The target is an RND transporter from Burkholderiales, possibly a single domain of it.

Target sequence: MGNMESGEMGKMDHGAMGQQSSSMIPGEVKKIQKDTGKITLKHGPMKDLNMPAMTMVFRVKDPAMLSNIKVGDQVNFMAEKANGALVVTAIEVAK

Starting nanobody, numbered sequentially like the target: QVQLQESGGGLVQPGGSLRLSCAASGTDIEDDIMGWYRQAPGKERELVASIDNDGDINYAESVEGRFTISRDNVKNTLYLQMNSLKPEDTAMYYCRDMITNSWGQGTQVTVSS

The predicted pose of the binder on its target:
Amino acid sequence: MGNMESGEMGKMDHGAMGQQSSSMIPGEVKKIQKDTGKITLKHGPMKDLNMPAMTMVFRVKDPAMLSNIKVGDQVNFMAEKANGALVVTAIEVAK
Amino acid sequence: QVQLQESGGGLVQPGGSLRLSCAASGTDIEDDIMGWYRQAPGKERELVASIDNDGDINYAESVEGRFTISRDNVKNTLYLQMNSLKPEDTAMYYCRDMITNSWGQGTQVTVSS
């Protein structure tokens, strides 16, 4: 039970990443590979991974997530560790 | 359960090369996203290179074109070939299995004239 009132325990702490409700991470779409279900994101810091803000390739859980996203979009996303990779489980264009 | 042992660090002059190795046990590294991290004195540990199970490779901008991550799945060993080394590359280098959050003990790389 990782549900707190905020749903996000702080922007610097992603300890609930994976199967719990995780904080959304800000990012910018740098590349989309629809054929392989991959997206390259310049993302904000991910402290659980000792990762500064950097650009990294992620898989998407559902290829349909990529339908309304374009290179250059600012997004907010969630990711988890699964099957030997980092997997985006939710992504939305930031307004 | 996962154990990672780095080797290959040392003292080298600017412009030199080193090859780091990370021998793994307790997991097949070809199935995981693996990374090389480094930590310079007084700085945070940071990812410099990664390779995932599909073979997608990412590099920190500061090392792109000079460092090459690779793996030998038969020996279950991760490598970092470091060319054109600069004093700014001086750091303790760590191997990490990014899925299991397992770390090696580190190997020191010192680039100094």

Every structure and binding outcome here comes from prediction, and none has been measured.

What's the verdict on glutamate in place of both Asp54 and Asn58 in the nanobody's CDR2, with valine in place of Ile99 in CDR3?

Result: Strongly unfavourable, with much weaker predicted binding. In the starting design, our incumbent, Asp54 forms salt bridges with the target's Lys38 and Arg59, Asn58 rests on its Met56, and Ile99 on its Gly84. The mutant has no reliable pose, so we cannot tell which contact suffers.

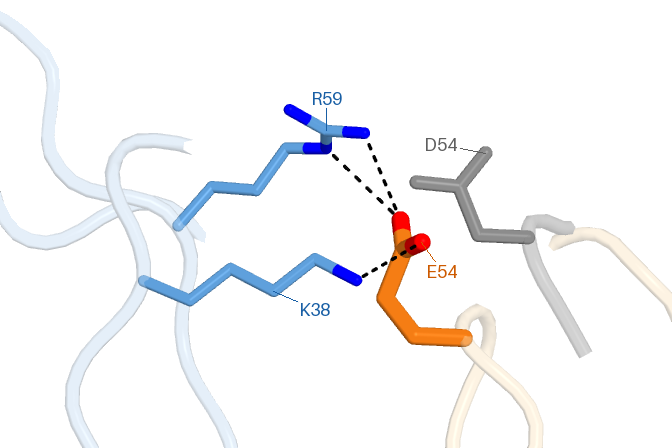
Glutamate in place of Asp54 near Lys38 and Arg59, with the old side chain gray, the new one orange and target residues blue. In every panel, a dashed line is a polar contact in that particular model; the text follows the consensus of the predictions, so the two can differ.

Is a mutant predicted to bind better or worse with phenylalanine in place of Asp32 (CDR1), glutamate in place of Asp52 and Arg96 (CDR2 and CDR3), and histidine in place of Asn53?

Result: Far worse, by prediction, with no dependable placement. Asp32 and Asp52 only graze the target, but Asn53 hydrogen-bonds to its Arg59 and Asn83 backbone, and Arg96 to its Leu49 backbone. Glutamate cannot donate that last bond, which may contribute.

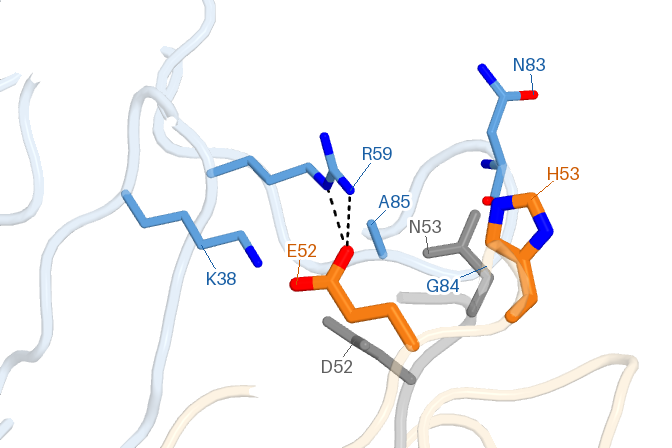
Histidine at 53 and glutamate at 52, with the target's Arg59, Asn83 and Gly84.

Keep, cut or indifferent: asparagine in place of Ser50, serine in place of Asp54 and arginine in place of Asp56, all in CDR2?

Result: Cut; predicted binding worsens sharply. Ser50 makes little contact, but both aspartates pair with the target's Lys38. No firm pose emerges, plausibly because a basic patch now faces a positive charge where it had acids.

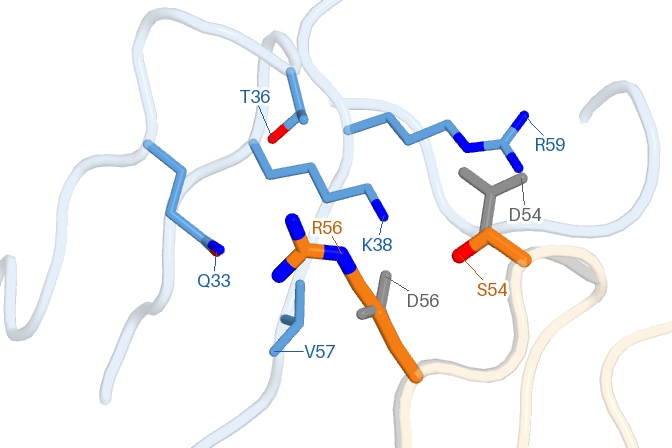
Arginine at 56 and serine at 54, overlaid on the incumbent's pose near the target's Lys38 and Arg59.

Does a mutant retain, exceed or fall short of the incumbent's predicted binding with histidine in place of Asp54, serine in place of Asp56, valine in place of Ile99 and glycine in place of Asn101?

Result: It is predicted to fall far short, and its pose is uncertain. Asn101 in CDR3 only brushes the target's Lys81. Losing both acidic partners of the target's Lys38 seems likelier to matter, though the CDR3 substitutions cannot be cleared.

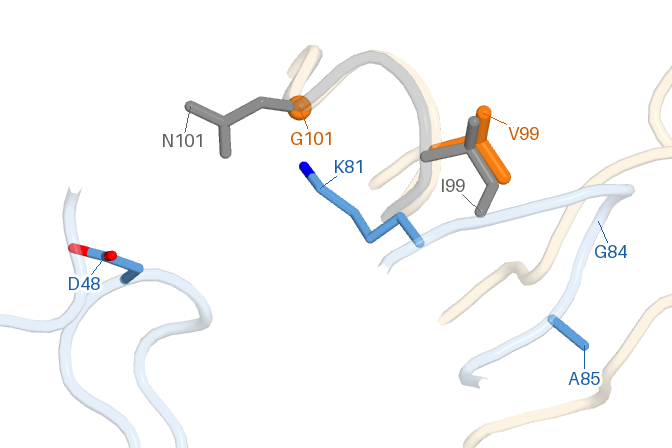
Valine at 99 and glycine at 101, overlaid on the incumbent's pose near the target's Lys81 and Gly84.

What's the verdict on proline in place of Asp52, aspartate in place of Asn58 and leucine in place of Ile99?

Result: Very unfavourable in the model, which finds no convincing pose. Proline could distort CDR2 beside the target's Gly84 and Ala85, and aspartate brings charge to where Asn58 meets its nonpolar Met56. Both explanations are conjecture.

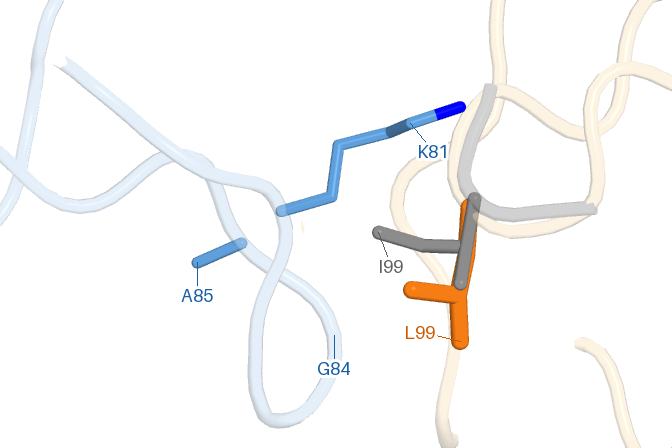
Leucine at 99, overlaid on the incumbent's pose near the target's Lys81, Gly84 and Ala85.

Is the mutant with only alanine in place of Asn58 predicted to bind better or worse?

Result: Far better, by prediction, and this mutant becomes the incumbent. Both side chains lie against the target's Met56, so the partner is unchanged. A small methyl group presumably suits methionine better than an amide, which is costly to strip of water.

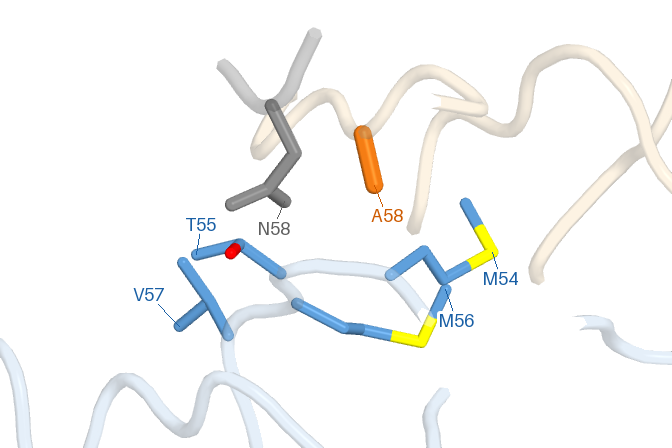
Alanine in place of Asn58 beside the target's Met54, Thr55, Met56 and Val57.

What's your call on tyrosine in place of Asp31 (CDR1), glutamine in place of Asp54, leucine in place of Ile99 and aspartate in place of Asn101?

Result: Cut; modelled binding drops steeply. Position 31 stays peripheral. Gln54 trades its salt bridges for a hydrogen bond to the target's Lys38. Leu99 gives up packing against the target's Lys81 and Gly84, and Asp101 loses the hydrogen bond that the incumbent makes to Lys81. The backbone bond from the nanobody's Ile33 to Gly84 also goes, so the damage may be shared.

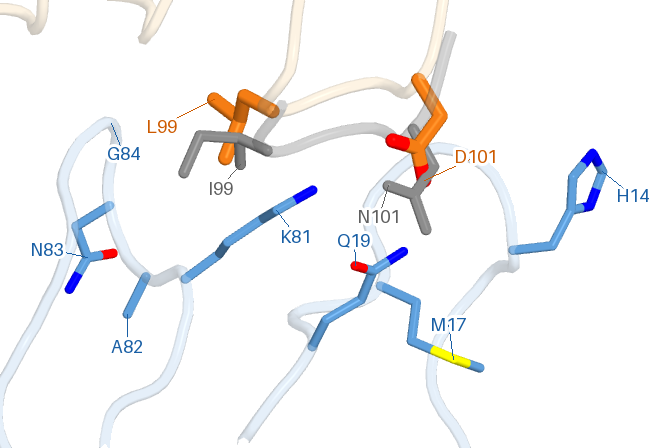
Leucine at 99 and aspartate at 101, with the target's Met17, Lys81, Asn83 and Gly84.

Does asparagine in place of Ile99 retain, exceed or fall short of the incumbent's modelled binding?

Result: It falls far short in the prediction. Isoleucine packs against the target's Lys81 and Gly84, whereas asparagine merely skims Asn83 and Gly84, and Ile33 again loses its backbone bond. Position 99 apparently needs nonpolar bulk, and perhaps a particular shape, since leucine also lost that packing.

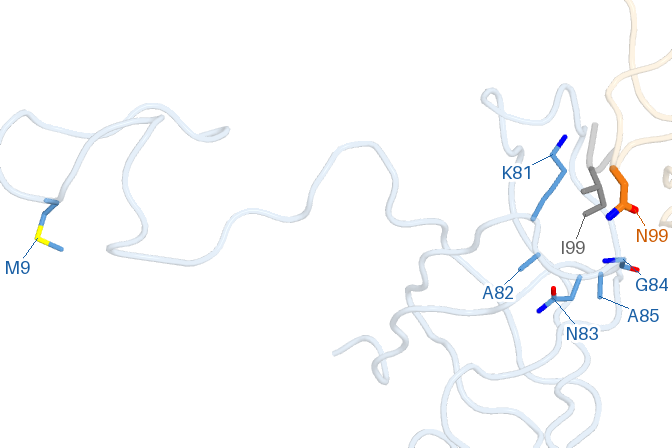
Asparagine in place of Ile99 near the target's Lys81, Asn83 and Gly84.

What's the verdict on glutamate in place of Asp52, aspartate in place of Asn53 and asparagine in place of Tyr59, all in CDR2?

Result: Heavily unfavourable for predicted binding, with no trustworthy pose. In this incumbent Asp52 pairs with the target's Arg59, while Tyr59 hardly reaches its Met54. Asn53 hydrogen-bonds to the backbone of the target's Asn83, a role that aspartate, lacking a side-chain donor, may be unable to fill.

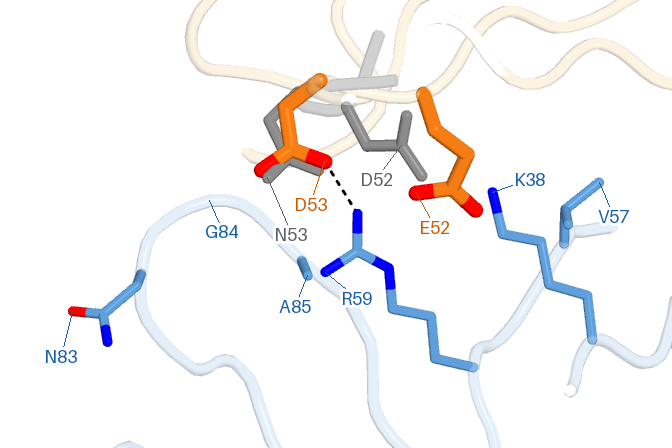
Aspartate at 53 and glutamate at 52, with the target's Arg59, Asn83 and Gly84.

Would predicted binding be better or worse with leucine in place of both Ile33 (CDR1) and Asp56, and histidine in place of Asn53?

Result: Worse, as modelled. Leu33 keeps its backbone bond to the target's Gly84 and packs against Leu86, but no longer against Gly84 or Ala85. His53 holds the target's Asn83 and Gly84 while losing Arg59. Leu56 touches the target's Lys38 without pairing with it, and Asp54 loses that salt bridge too. Modest new contacts, including Asp52 against the target's Ala85, apparently cannot compensate.

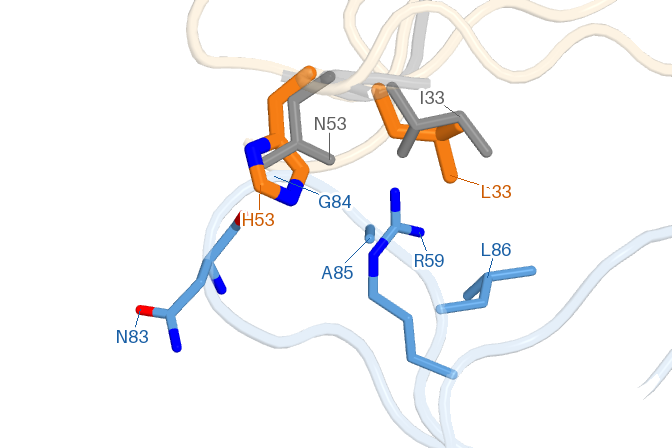
Histidine at 53 and leucine at 33, with the target's Arg59, Gly84 and Leu86.

Keep, cut or indifferent: threonine in place of Asp32, phenylalanine in place of Ile33, glutamate in place of Asp56 and methionine in place of Ile99?

Result: Keep; predicted binding improves, and all four enter the incumbent. Phe33 loses the backbone bond to the target's Gly84 and the contact with Ala85, but now spans Met56, Gly84 and Leu86. Met99 adds the target's Ala82 to Lys81 and Gly84, and Asp52 settles against its Ala85. Glu56 preserves the salt bridge, and Thr32 stays marginal. Fuller nonpolar packing may explain the gain, but no substitution earns sole credit.

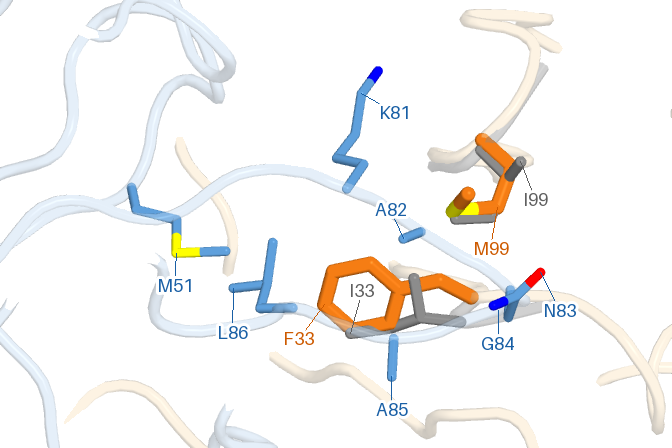
Phenylalanine at 33 and methionine at 99, with the target's Lys81, Ala82, Gly84 and Leu86.

Do we retain, exceed or fall short of that computed binding with serine in place of Thr32 and Asn53, and asparagine in place of Asp52?

Result: The mutant is predicted to exceed it and takes over as incumbent. Ser53 keeps the hydrogen bonds to the target's Arg59, Asn83 and Gly84 and adds another to the Gly84 backbone. Asn52 still rests on the target's Ala85, Ser32 remains peripheral, and Asp54 loses packing against Arg59 but stays paired with it. A compact hydroxyl may fit this loop well, although it is not tested alone.

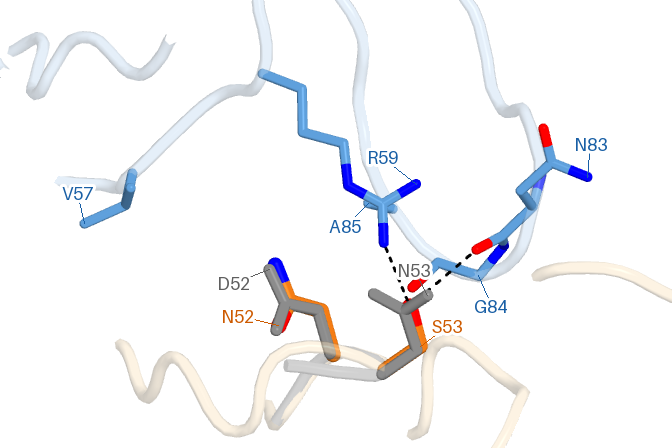
Serine at 53 and asparagine at 52, with the target's Arg59, Asn83, Gly84 and Ala85.

What's the verdict on tyrosine in place of Asp31, aspartate in place of Glu56 and isoleucine in place of Met98 in CDR3?

Result: Neutral. Predicted binding is about unchanged, so the incumbent stays. Position 31 scarcely engages, either acid at 56 pairs with the target's Lys38, and position 98 bonds to its Lys81 through backbone, which isoleucine also supplies. Phe33 gains contact with the target's Met51, without evident net benefit.

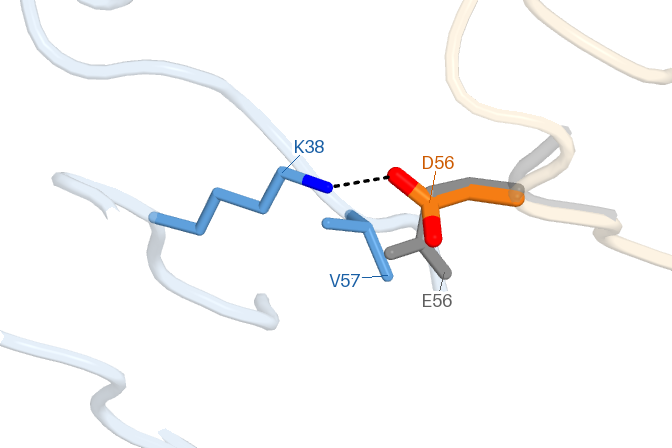
Aspartate in place of Glu56 beside the target's Lys38 and Val57.

Is a mutant predicted to bind better or worse with alanine in place of Asn52, tyrosine in place of Arg96, glutamine in place of Met98 and isoleucine in place of Met99?

Result: Much worse in the prediction, with no settled pose. These positions meet the target's Ala85, Leu49, Lys81 and Gly84, respectively. Isoleucine served at 99 earlier, and 98 bonds through backbone, so losing Arg96's hydrogen bond to the Leu49 backbone is a reasonable but unproven suspect.

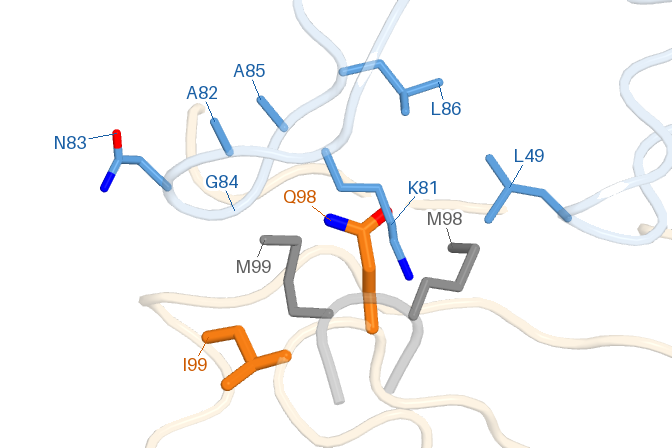
Glutamine at 98 and isoleucine at 99, overlaid on the incumbent's pose near the target's Lys81, Ala82 and Gly84.

What's your call on aspartate in place of Glu56 by itself?

Result: Indifferent; computed binding is essentially flat, and Glu56 stays. Both acids pair with the target's Lys38 and lie against its Val57. Charge seems to matter more than length here, so the earlier gain probably owed little to glutamate.

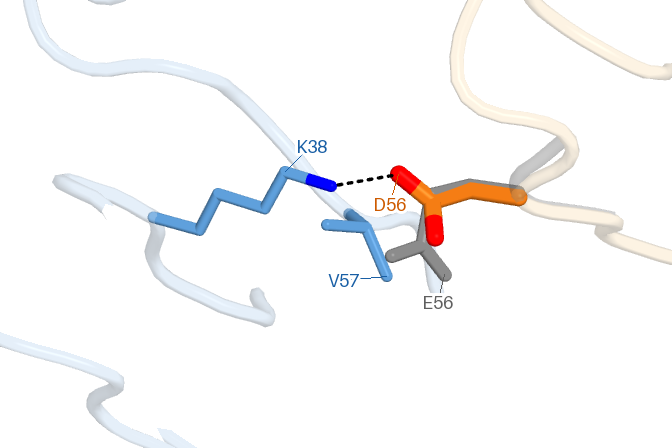
The lone substitution of aspartate for Glu56, with the target's Lys38 and Val57.

Does leucine in place of Asn52 retain, exceed or fall short of the incumbent's predicted binding?

Result: It is predicted to fall short. Leucine still meets the target's Ala85, but neighbouring Ser53 loses its hydrogen bond to the target's Arg59, and the nanobody's Arg96 comes near the like charge of the target's Lys81. A short polar residue at 52 may help seat the loops.

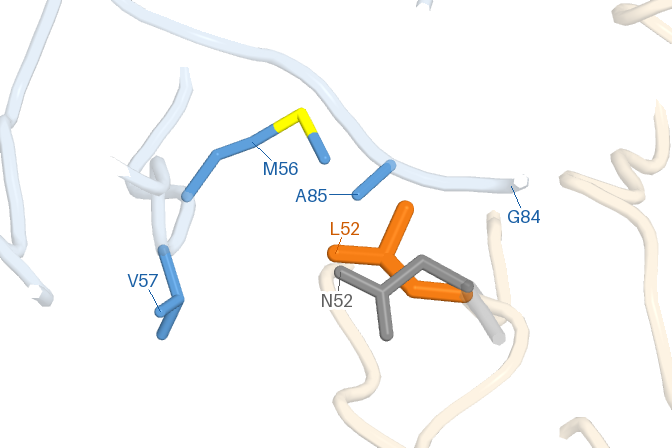
Leucine in place of Asn52 near the target's Met56, Val57, Gly84 and Ala85.

What's the verdict on arginine in place of Glu56, valine in place of Ala58 and glutamine in place of Met99?

Result: Decidedly unfavourable; predicted binding is far weaker and the pose unresolved. Arginine could repel the target's Lys38, valine could crowd its Met56, and glutamine makes the contact with its Lys81, Ala82 and Gly84 more polar. We cannot separate these effects.

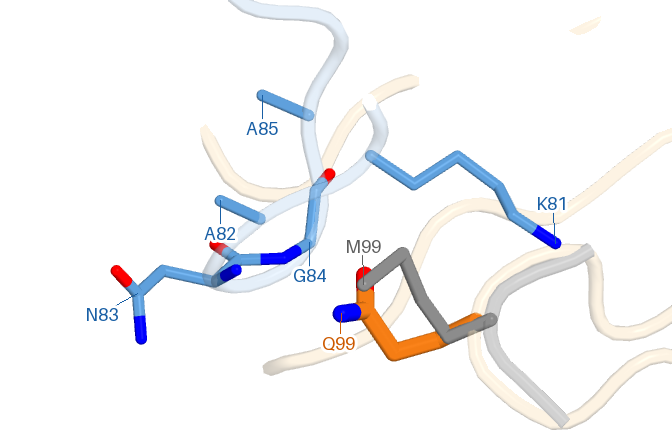
Glutamine at 99, overlaid on the incumbent's pose near the target's Lys81, Ala82 and Gly84.

Would modelled binding be better or worse with tyrosine in place of Ser50, proline in place of Asp54, threonine in place of Glu56 and glycine in place of Tyr59?

Result: Far worse, computationally, with no credible pose. Ser50 and Tyr59 hardly touch the target, although such drastic changes could reshape CDR2. Removing both acids that face the target's Lys38 and Arg59 is the more direct suspect.

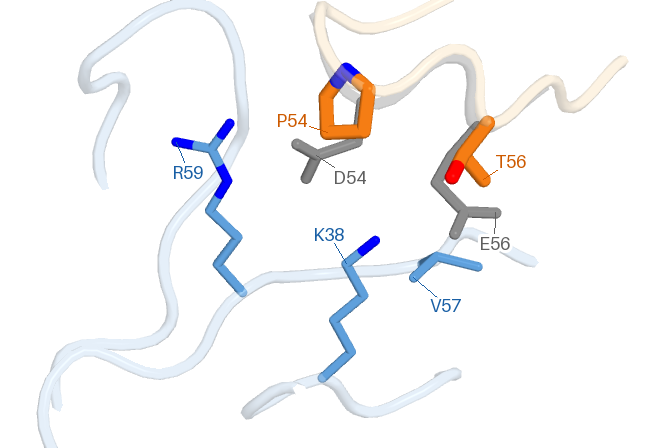
Proline at 54 and threonine at 56, overlaid on the incumbent's pose near the target's Lys38, Val57 and Arg59.

The best design overall carries Ser32, Phe33, Asn52, Ser53, Glu56, Ala58 and Met99. It is predicted to bind far better than the start, with a confidently modelled interface.

Final sequence: QVQLQESGGGLVQPGGSLRLSCAASGTDIEDSFMGWYRQAPGKERELVASINSDGEIAYAESVEGRFTISRDNVKNTLYLQMNSLKPEDTAMYYCRDMMTNSWGQGTQVTVSS

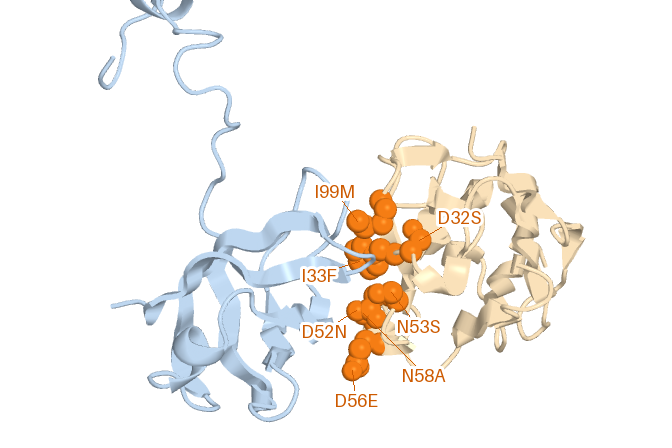
The final complex, with the target pale blue, the nanobody pale orange and the side chains that differ from the start as orange spheres.

So what does this target want? The predictions favor acids facing its Lys38 and Arg59: aspartate at nanobody position 54, and aspartate or glutamate at 56. They favor small nonpolar Ala58 against its Met56. Around its stretch from Lys81 to Leu86, they favor nonpolar bulk from Phe33 and Met99 and short polar side chains from Asn52 and Ser53, though these four arrived in combinations.

Position 98 contributes a backbone bond, and Arg96 bonds to the target's Leu49 backbone. Framework residues Tyr37, Glu46 and Leu47, never varied, cover the target's Leu49 to Pro52 and Met54. Positions 31 and 32 barely participate.

The clearest things to avoid, by prediction, are asparagine at 99 and leucine at 52. Replacing Asp54 or Arg96, removing the acid at 56, or putting an acid at 58 also accompanies weaker predicted binding every time, though always alongside other substitutions.